# Reshaping a nanobody against the toxin HicA

The target is the bacterial toxin HicA.

Target sequence: MKVDDVVARMAANPRNVRYADLVRVCEHHFGTPRRSGGSHAVFRTPWPGDPRVNIQDDHGKAKAYQVRQVLAAIDRLTEGGAT

Starting nanobody, numbered sequentially rather than by an antibody scheme: EVQLVESGGGVVQPGGSLRLSCAASGFRVGRVIMYWYRQAAGIERELIASITSEGSIYYVDSVKGRFTISRDNSENTMYLQMNSLRAEDTGLYYCARPVPFDPDYRDDDGPYPMYWGQGTLVTVSS

Here is the predicted structure of the unmutated complex.
Amino acid sequence: MKVDDVVARMAANPRNVRYADLVRVCEHHFGTPRRSGGSHAVFRTPWPGDPRVNIQDDHGKAKAYQVRQVLAAIDRLTEGGAT
Amino acid sequence: EVQLVESGGGVVQPGGSLRLSCAASGFRVGRVIMYWYRQAAGIERELIASITSEGSIYYVDSVKGRFTISRDNSENTMYLQMNSLRAEDTGLYYCARPVPFDPDYRDDDGPYPMYWGQGTLVTVSS
Repeated sequence: MKVDDVVARMAANPRNVRYADLVRVCEHHFGTPRRSGGSHAVFRTPWPGDPRVNIQDDHGKAKAYQVRQVLAAIDRLTEGGAT
Repeated sequence: EVQLVESGGGVVQPGGSLRLSCAASGFRVGRVIMYWYRQAAGIERELIASITSEGSIYYVDSVKGRFTISRDNSENTMYLQMNSLRAEDTGLYYCARPVPFDPDYRDDDGPYPMYWGQGTLVTVSS
């Protein structure tokens, strides 16, 4: 089960994403979180101003708006020509 | 400025095929997640297929096995090959990409904003 397959499923249904899967995706794209444990994880980004990607565990599920933000952040990484 | 232009819609009989195109400008189709949506009269747009920058593809069950999403990065164009068309496939077909990342976006109840094309009409009738 590749991380990018999880990304495709998140894009299709952001309201039905497991928190653990969102953590995997974020760690793959953004690295080790600045803050992890409990119900939160916060990831740095490489962009000016250091905008953060914040994700929260909501009873084992991810919050839909955070899933959508993660998807947009991944697009920004890849749109910048990083690979 | 981001632009998306769909084409290739038309009238076909049930069981027929069409190939839709989504020509993009202002960004690279291979660098962002791209979507196909459709909208039948009187209902909300529905996602039908998506493709990630790395090439992972998702289809909703109603089109799986009949539709194929693809892209040609050299032409900056995404495609939707639609086979075995049915009357319920009738609608206005849109391609879309998400608006760029906004770390302050917090609207959990609303859809994430998208850039949309104008749509191309597909009519499947006897």

All structures and binding changes here are computed predictions, not measurements.

## 1. D108I/G110D

Q: In the starting nanobody, our first baseline, CDR3 residue D108 hydrogen-bonds to the backbone of target A64 and Y65, while G110 grazes target R68. What does D108I/G110D do?

A: It is predicted to be strongly deleterious, with no reliable binding geometry, so the baseline stays. Isoleucine cannot make aspartate's side-chain hydrogen bonds, and losing glycine may also strain the loop.

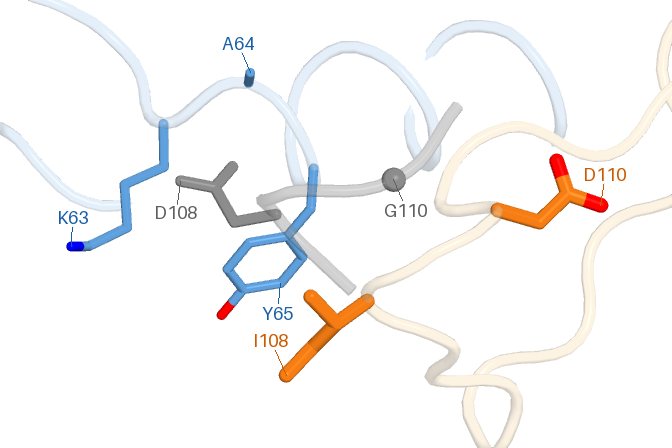
D108I/G110D overlaid on the baseline pose, with old side chains in gray, new ones in orange and target K63, A64 and Y65 in blue. In every panel, a dashed line is a polar contact in that particular model; only those that persist from model to model count as bonds in the text.

## 2. T52L/S53R

Q: In CDR2, T52 hydrogen-bonds to target D4 and rests against A8, and binder S53 lightly touches target T78. How does T52L/S53R fare?

A: It is a much poorer predicted binder and is dropped. Its placement is uncertain, but leucine lacks the hydroxyl that engages D4, and both larger side chains may crowd the site.

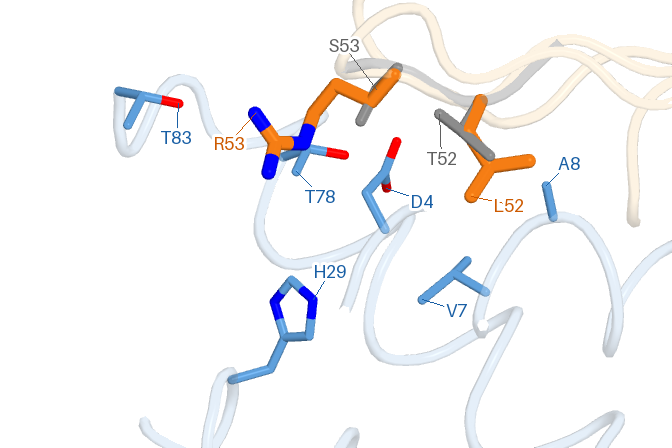
T52L/S53R overlaid on the baseline pose near target D4, A8 and T78.

## 3. G55H/R106M

Q: CDR2 residue G55 just reaches target D4, and CDR3 residue R106 lies against target Y65. What follows from G55H/R106M?

A: The pair is computed to be unfavorable and is not kept. H55 remains marginal to D4, while M106 only skims target Y65 and Q69. Weaker contact with the tyrosine ring, a good partner for arginine, may explain the loss.

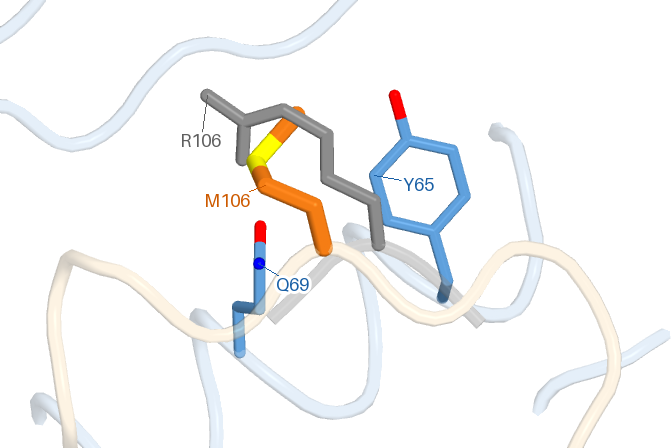
R106M beside target Y65 and Q69.

## 4. Y58F/D102G/D104F

Q: Y58 in CDR2 contacts target A12. In CDR3, D102 makes a backbone hydrogen bond to target Q69, which binder D104 scarcely reaches. What about Y58F/D102G/D104F?

A: It is predicted to be highly deleterious and is discarded. No dependable complex emerges. Phenylalanine preserves the ring at 58, so a disturbed CDR3 turn is plausible, though the replacements cannot be separated.

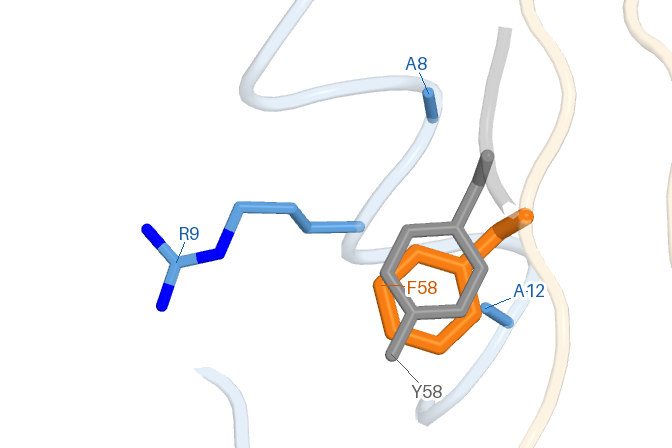
Y58F with target A8, R9 and A12.

## 5. T52M/R106M

Q: Binder T52 hydrogen-bonds to target D4, and binder R106 leans on target Y65. Can methionine serve at both positions?

A: T52M/R106M is computed to be very unfavorable, with an unresolved placement, and the baseline holds. R106M also appears in the milder loss of variant 3, which suggests that removing the threonine adds harm.

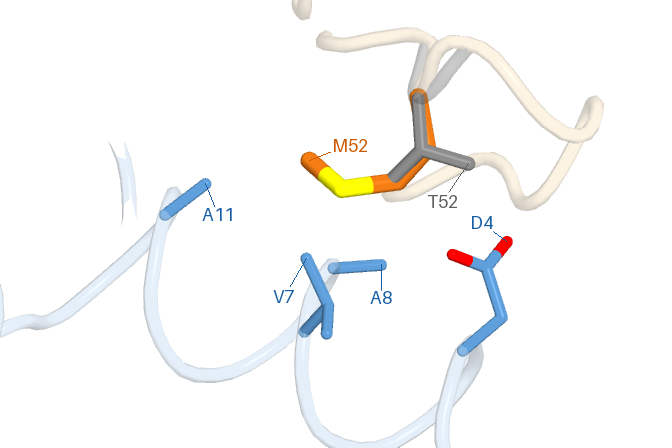
T52M superimposed on the baseline pose, with target D4, V7, A8 and A11.

## 6. V32Q/P103T

Q: V32 in CDR1 touches target D75 and E79. P103 in CDR3 meets target P51 and makes a backbone hydrogen bond to Q69. What happens with V32Q/P103T?

A: The variant is a far poorer predicted binder and is set aside. It cannot be placed reliably. Proline may hold the loop in shape, or glutamine may fit badly where compact valine sits.

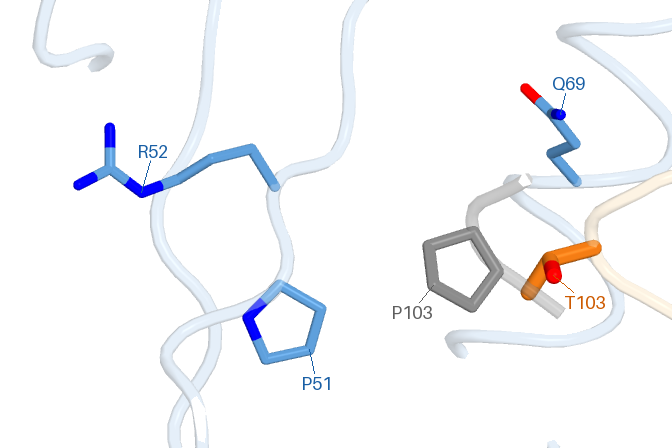
P103T near target P51, R52 and Q69.

## 7. S53E/D108N

Q: Binder S53 brushes target T78, and binder D108 bonds to the target backbone at A64 and Y65. How does S53E/D108N compare?

A: It is predicted to be strongly deleterious and is not adopted. Without a trustworthy structure the cause is open: glutamate may be repelled by nearby target D75, or neutral asparagine may hold the backbone less well.

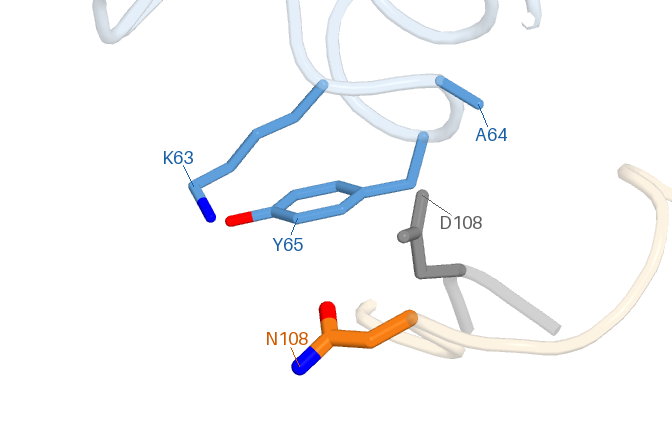
D108N overlaid on the baseline pose beside target K63, A64 and Y65.

## 8. E54H/R106A

Q: E54 in CDR2 sits against the like-charged target D4, while binder R106 contacts target Y65. What is the net effect of E54H/R106A?

A: It is computed to be highly unfavorable, leaving the baseline unchanged. The binding mode is uncertain. Any relief of repulsion may be outweighed by losing the long side chain against Y65.

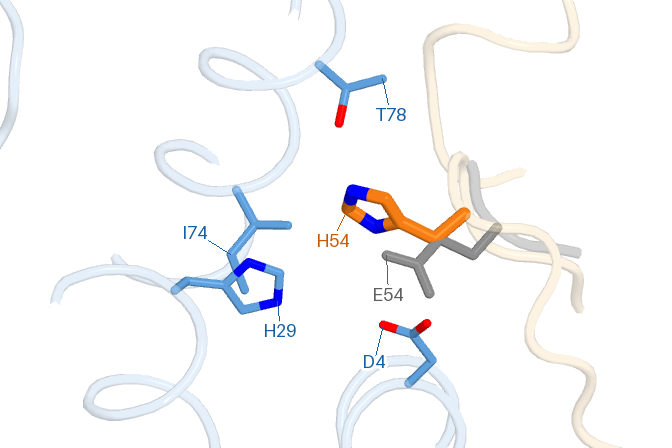
E54H with target D4, H29, I74 and T78.

## 9. S56N/D102Y

Q: S56 in CDR2 hydrogen-bonds to target D4 and D5, and the backbone of binder D102 bonds to target Q69. Where does S56N/D102Y lead?

A: It gives a much poorer predicted binder with no settled orientation, and is dropped. Asparagine may not reproduce serine's short-range bonds, and bulky tyrosine could upset the CDR3 turn.

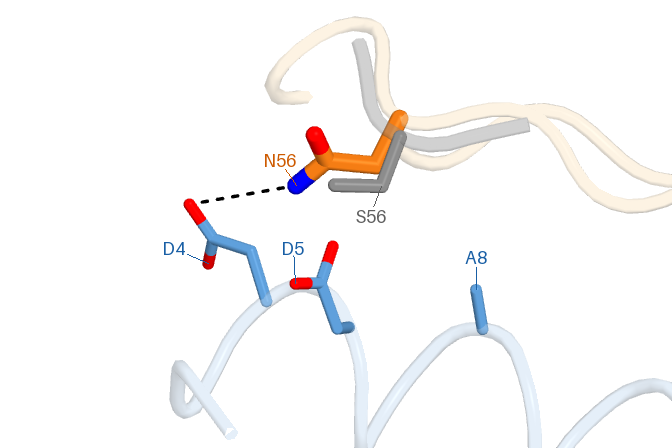
S56N near target D4, D5 and A8.

## 10. Y35R/R106L

Q: Y35 in CDR1 lies against target A11, and binder R106 against target Y65. What does Y35R/R106L bring?

A: It is predicted to be severely deleterious and is rejected. No credible complex is available, but putting a charge against nonpolar alanine could be costly, as could losing the arginine at 106.

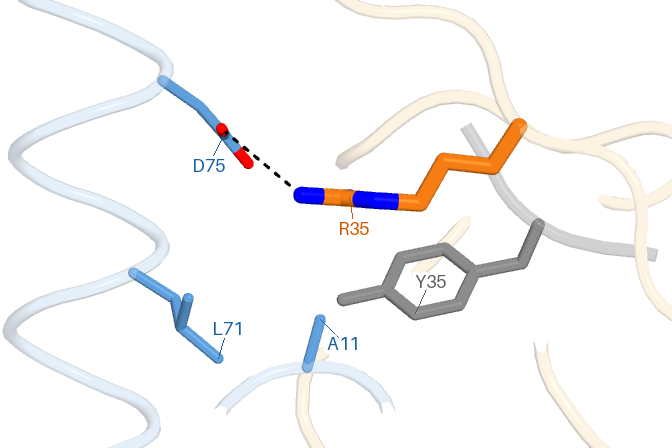
Y35R with target A11, L71 and D75.

## 11. E54V/F101L

Q: Binder E54 adjoins target D4, while F101 in CDR3 nestles among target W47, P51, Q69, A72, A73 and R76. How does E54V/F101L perform?

A: It is computed to be very unfavorable, and the starting design remains the baseline. The variant's position is unclear. Leucine probably fills the largely nonpolar pocket less well than an aromatic ring, although E54V may contribute.

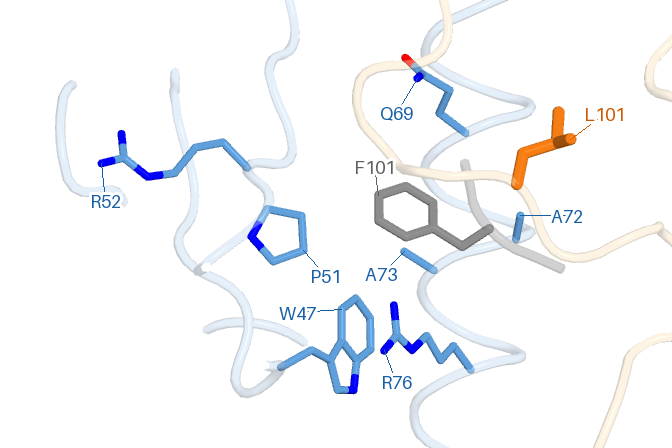
F101L superimposed on the baseline pose among target W47, P51, Q69, A72, A73 and R76.

## 12. S53H/S56T/D109N

Q: Binder S53 grazes target T78, binder S56 bonds to target D4 and D5, and D109 in CDR3 has no stable partner. What comes of S53H/S56T/D109N?

A: It is predicted to be beneficial and becomes the baseline. H53 rests against T78, T56 keeps a hydrogen bond to D4 while trading D5 for contact with target A8, and N109 remains unengaged. Fuller CDR2 packing with a preserved hydroxyl may explain the gain, but no replacement is isolated.

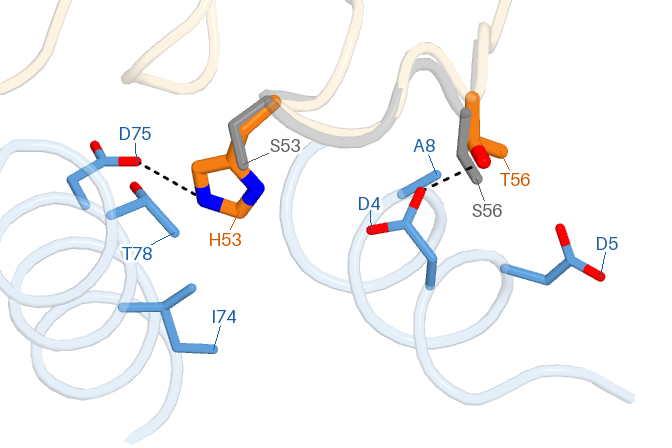
S53H/S56T with target D4, D5, A8, I74, D75 and T78.

## 13. Y35F/R97N/P100G

Q: Binder Y35 contacts target A11. In CDR3, R97 forms a salt bridge with target E79, and P100 makes no lasting contact. What does Y35F/R97N/P100G do?

A: It is a far poorer predicted binder, lacks a reliable placement and is not kept. Asparagine cannot sustain the salt bridge, a likely cost, and the missing hydroxyl or a looser loop may add to it.

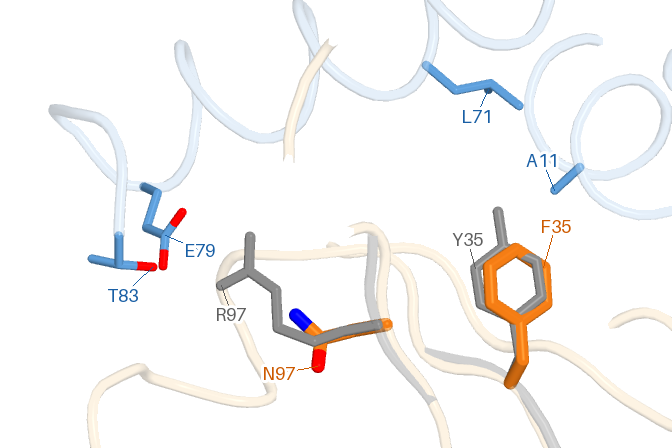
Y35F/R97N overlaid on the baseline pose near target A11, L71 and E79.

## 14. I33L/P98Y

Q: I33 in CDR1 makes a backbone hydrogen bond to target D75, which P98 in CDR3 only skims. How does I33L/P98Y fare?

A: It is computed to be strongly favorable and becomes the baseline. L33 keeps the bond and contacts target A11 and L71, while Y98 lies across target R68, L71 and A72. Binder Y35 also gains a hydrogen bond to the A11 backbone. Together the replacements appear to fill space against two target helices.

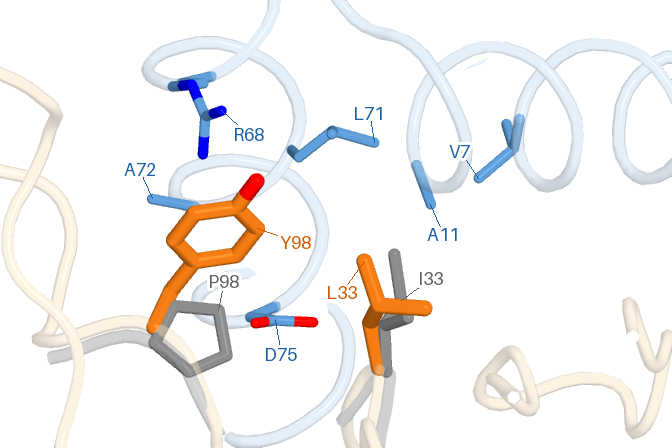
I33L/P98Y with target A11, R68, L71, A72 and D75.

## 15. V32P/Y112F

Q: Binder V32 touches target D75 and E79, and Y112 in CDR3 meets target R68, Q69 and A72. What is expected of V32P/Y112F?

A: It is predicted to be about neutral, so the baseline stays. P32 keeps both contacts, and F112 retains R68 and Q69 while losing A72. Compact nonpolar bulk at 32 and a ring at 112 seem sufficient.

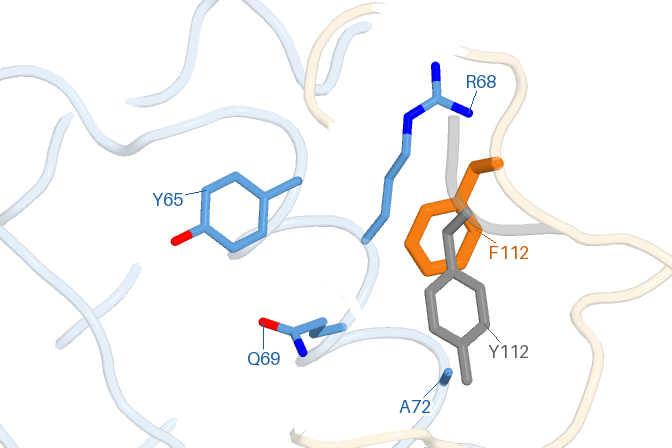
Y112F beside target Y65, R68, Q69 and A72.

## 16. Y98P/N109D

Q: Binder Y98 covers target R68, L71 and A72, while binder N109 has no steady partner. What happens when Y98P/N109D restores their starting residues?

A: The change is predicted to be strongly deleterious and is discarded. P98 merely grazes target D75, and binder Y35 loses its bond to target A11, although D109 gains a backbone bond to target R15. With L33 still present, this points to tyrosine as a major contributor in variant 14, though N109D clouds the comparison.

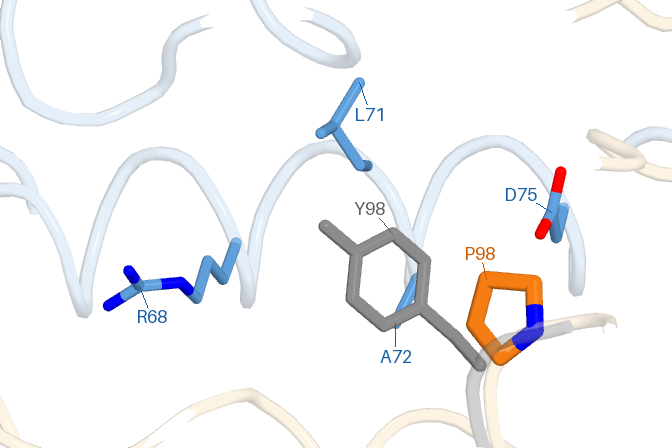
Y98P with target R68, L71, A72 and D75.

## 17. V99A/P111E

Q: In CDR3, V99 lightly touches target A72 and P111 has no persistent contact. What does V99A/P111E yield?

A: It is a better predicted binder and becomes the baseline. A99 remains peripheral, while E111 forms a salt bridge with target R15. New hydrogen bonds join binder Y98 and the G110 backbone to target R68, and the binder's N109 backbone to R15. Charge pairing plausibly settles the loop, perhaps helped by the smaller alanine.

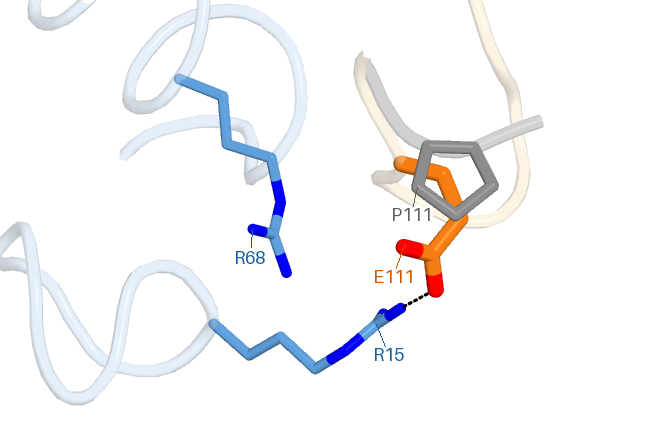
P111E with target R15 and R68.

## 18. T56N/G110I

Q: Binder T56 bonds to target D4 and touches A8, and the backbone of binder G110 bonds to target R68. How does T56N/G110I compare?

A: It is computed to be unfavorable and is not adopted. N56 bonds to target D5 instead, I110 has no stable contact, and binder N109 loses its bond to target R15. These losses apparently outweigh relief of the like-charge contact between binder E54 and D4.

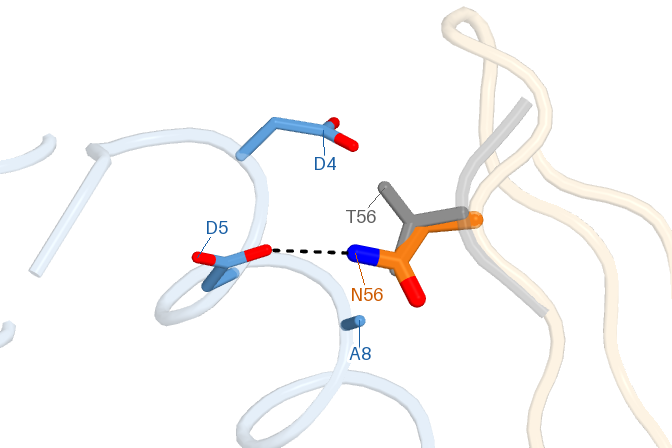
T56N beside target D4, D5 and A8.

## 19. T56G/Y98E

Q: Binder T56 engages target D4 and A8, while binder Y98 bonds to target R68 and covers L71 and A72. What follows from T56G/Y98E?

A: It is a much poorer predicted binder, with no dependable geometry, and is dropped. Glutamate might pair with R68 but probably cannot replace the ring's nonpolar contacts, and glycine removes the side chain that holds D4.

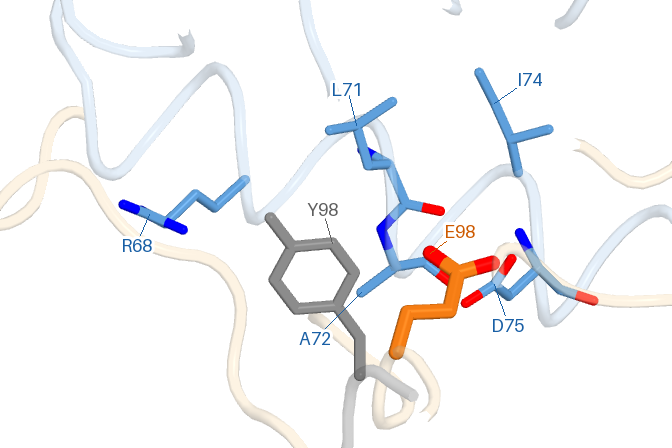
Y98E overlaid on the baseline pose near target R68, L71, A72 and D75.

## What HicA wants from a binder

The best design is variant 17, a far better predicted binder than the start, with a confidently modelled interface. It carries I33L/S53H/S56T/P98Y/V99A/D109N/P111E.

Final sequence: EVQLVESGGGVVQPGGSLRLSCAASGFRVGRVLMYWYRQAAGIERELIASITHEGTIYYVDSVKGRFTISRDNSENTMYLQMNSLRAEDTGLYYCARYAPFDPDYRDDNGEYPMYWGQGTLVTVSS

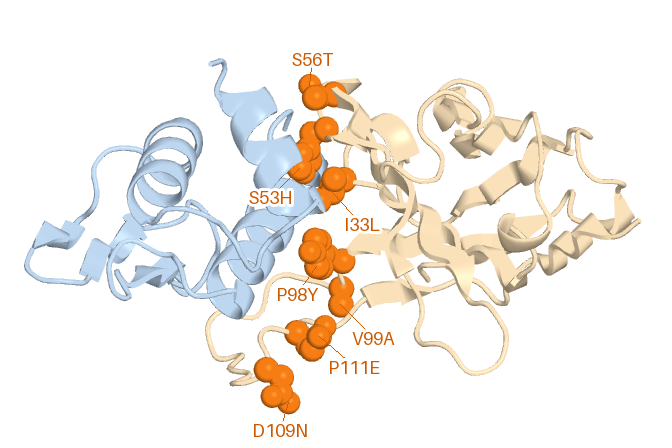
The final complex, with the target in pale blue, the binder in pale orange and side chains that differ from the start as orange spheres.

The predictions favor aromatic CDR3 side chains along the target helix bearing R68 and A72. Binder Y98 covers target L71, binder F101 reaches the pocket by target W47, and either tyrosine or phenylalanine appears to serve at 112. Complementary charges flank these rings, with binder R97 facing target E79 and binder E111 facing target R15.

In CDR1, they favor a compact nonpolar residue at 32, with L33 and Y35 against target A11. In CDR2, they favor small hydroxyl side chains at 52 and 56 for target D4, and histidine at 53, which in the final model touches target I74 and T78 and hydrogen-bonds to D75.

They disfavor variants that put large nonpolar residues at binder position 52, remove the hydroxyl at 56, lose the rings at 98 or 101, or replace R97, D102, P103, R106 or G110. Variants replacing D108 also fare badly in the starting design, although it is not among the final contacts. Because every variant combines replacements, each single-position preference remains an inference.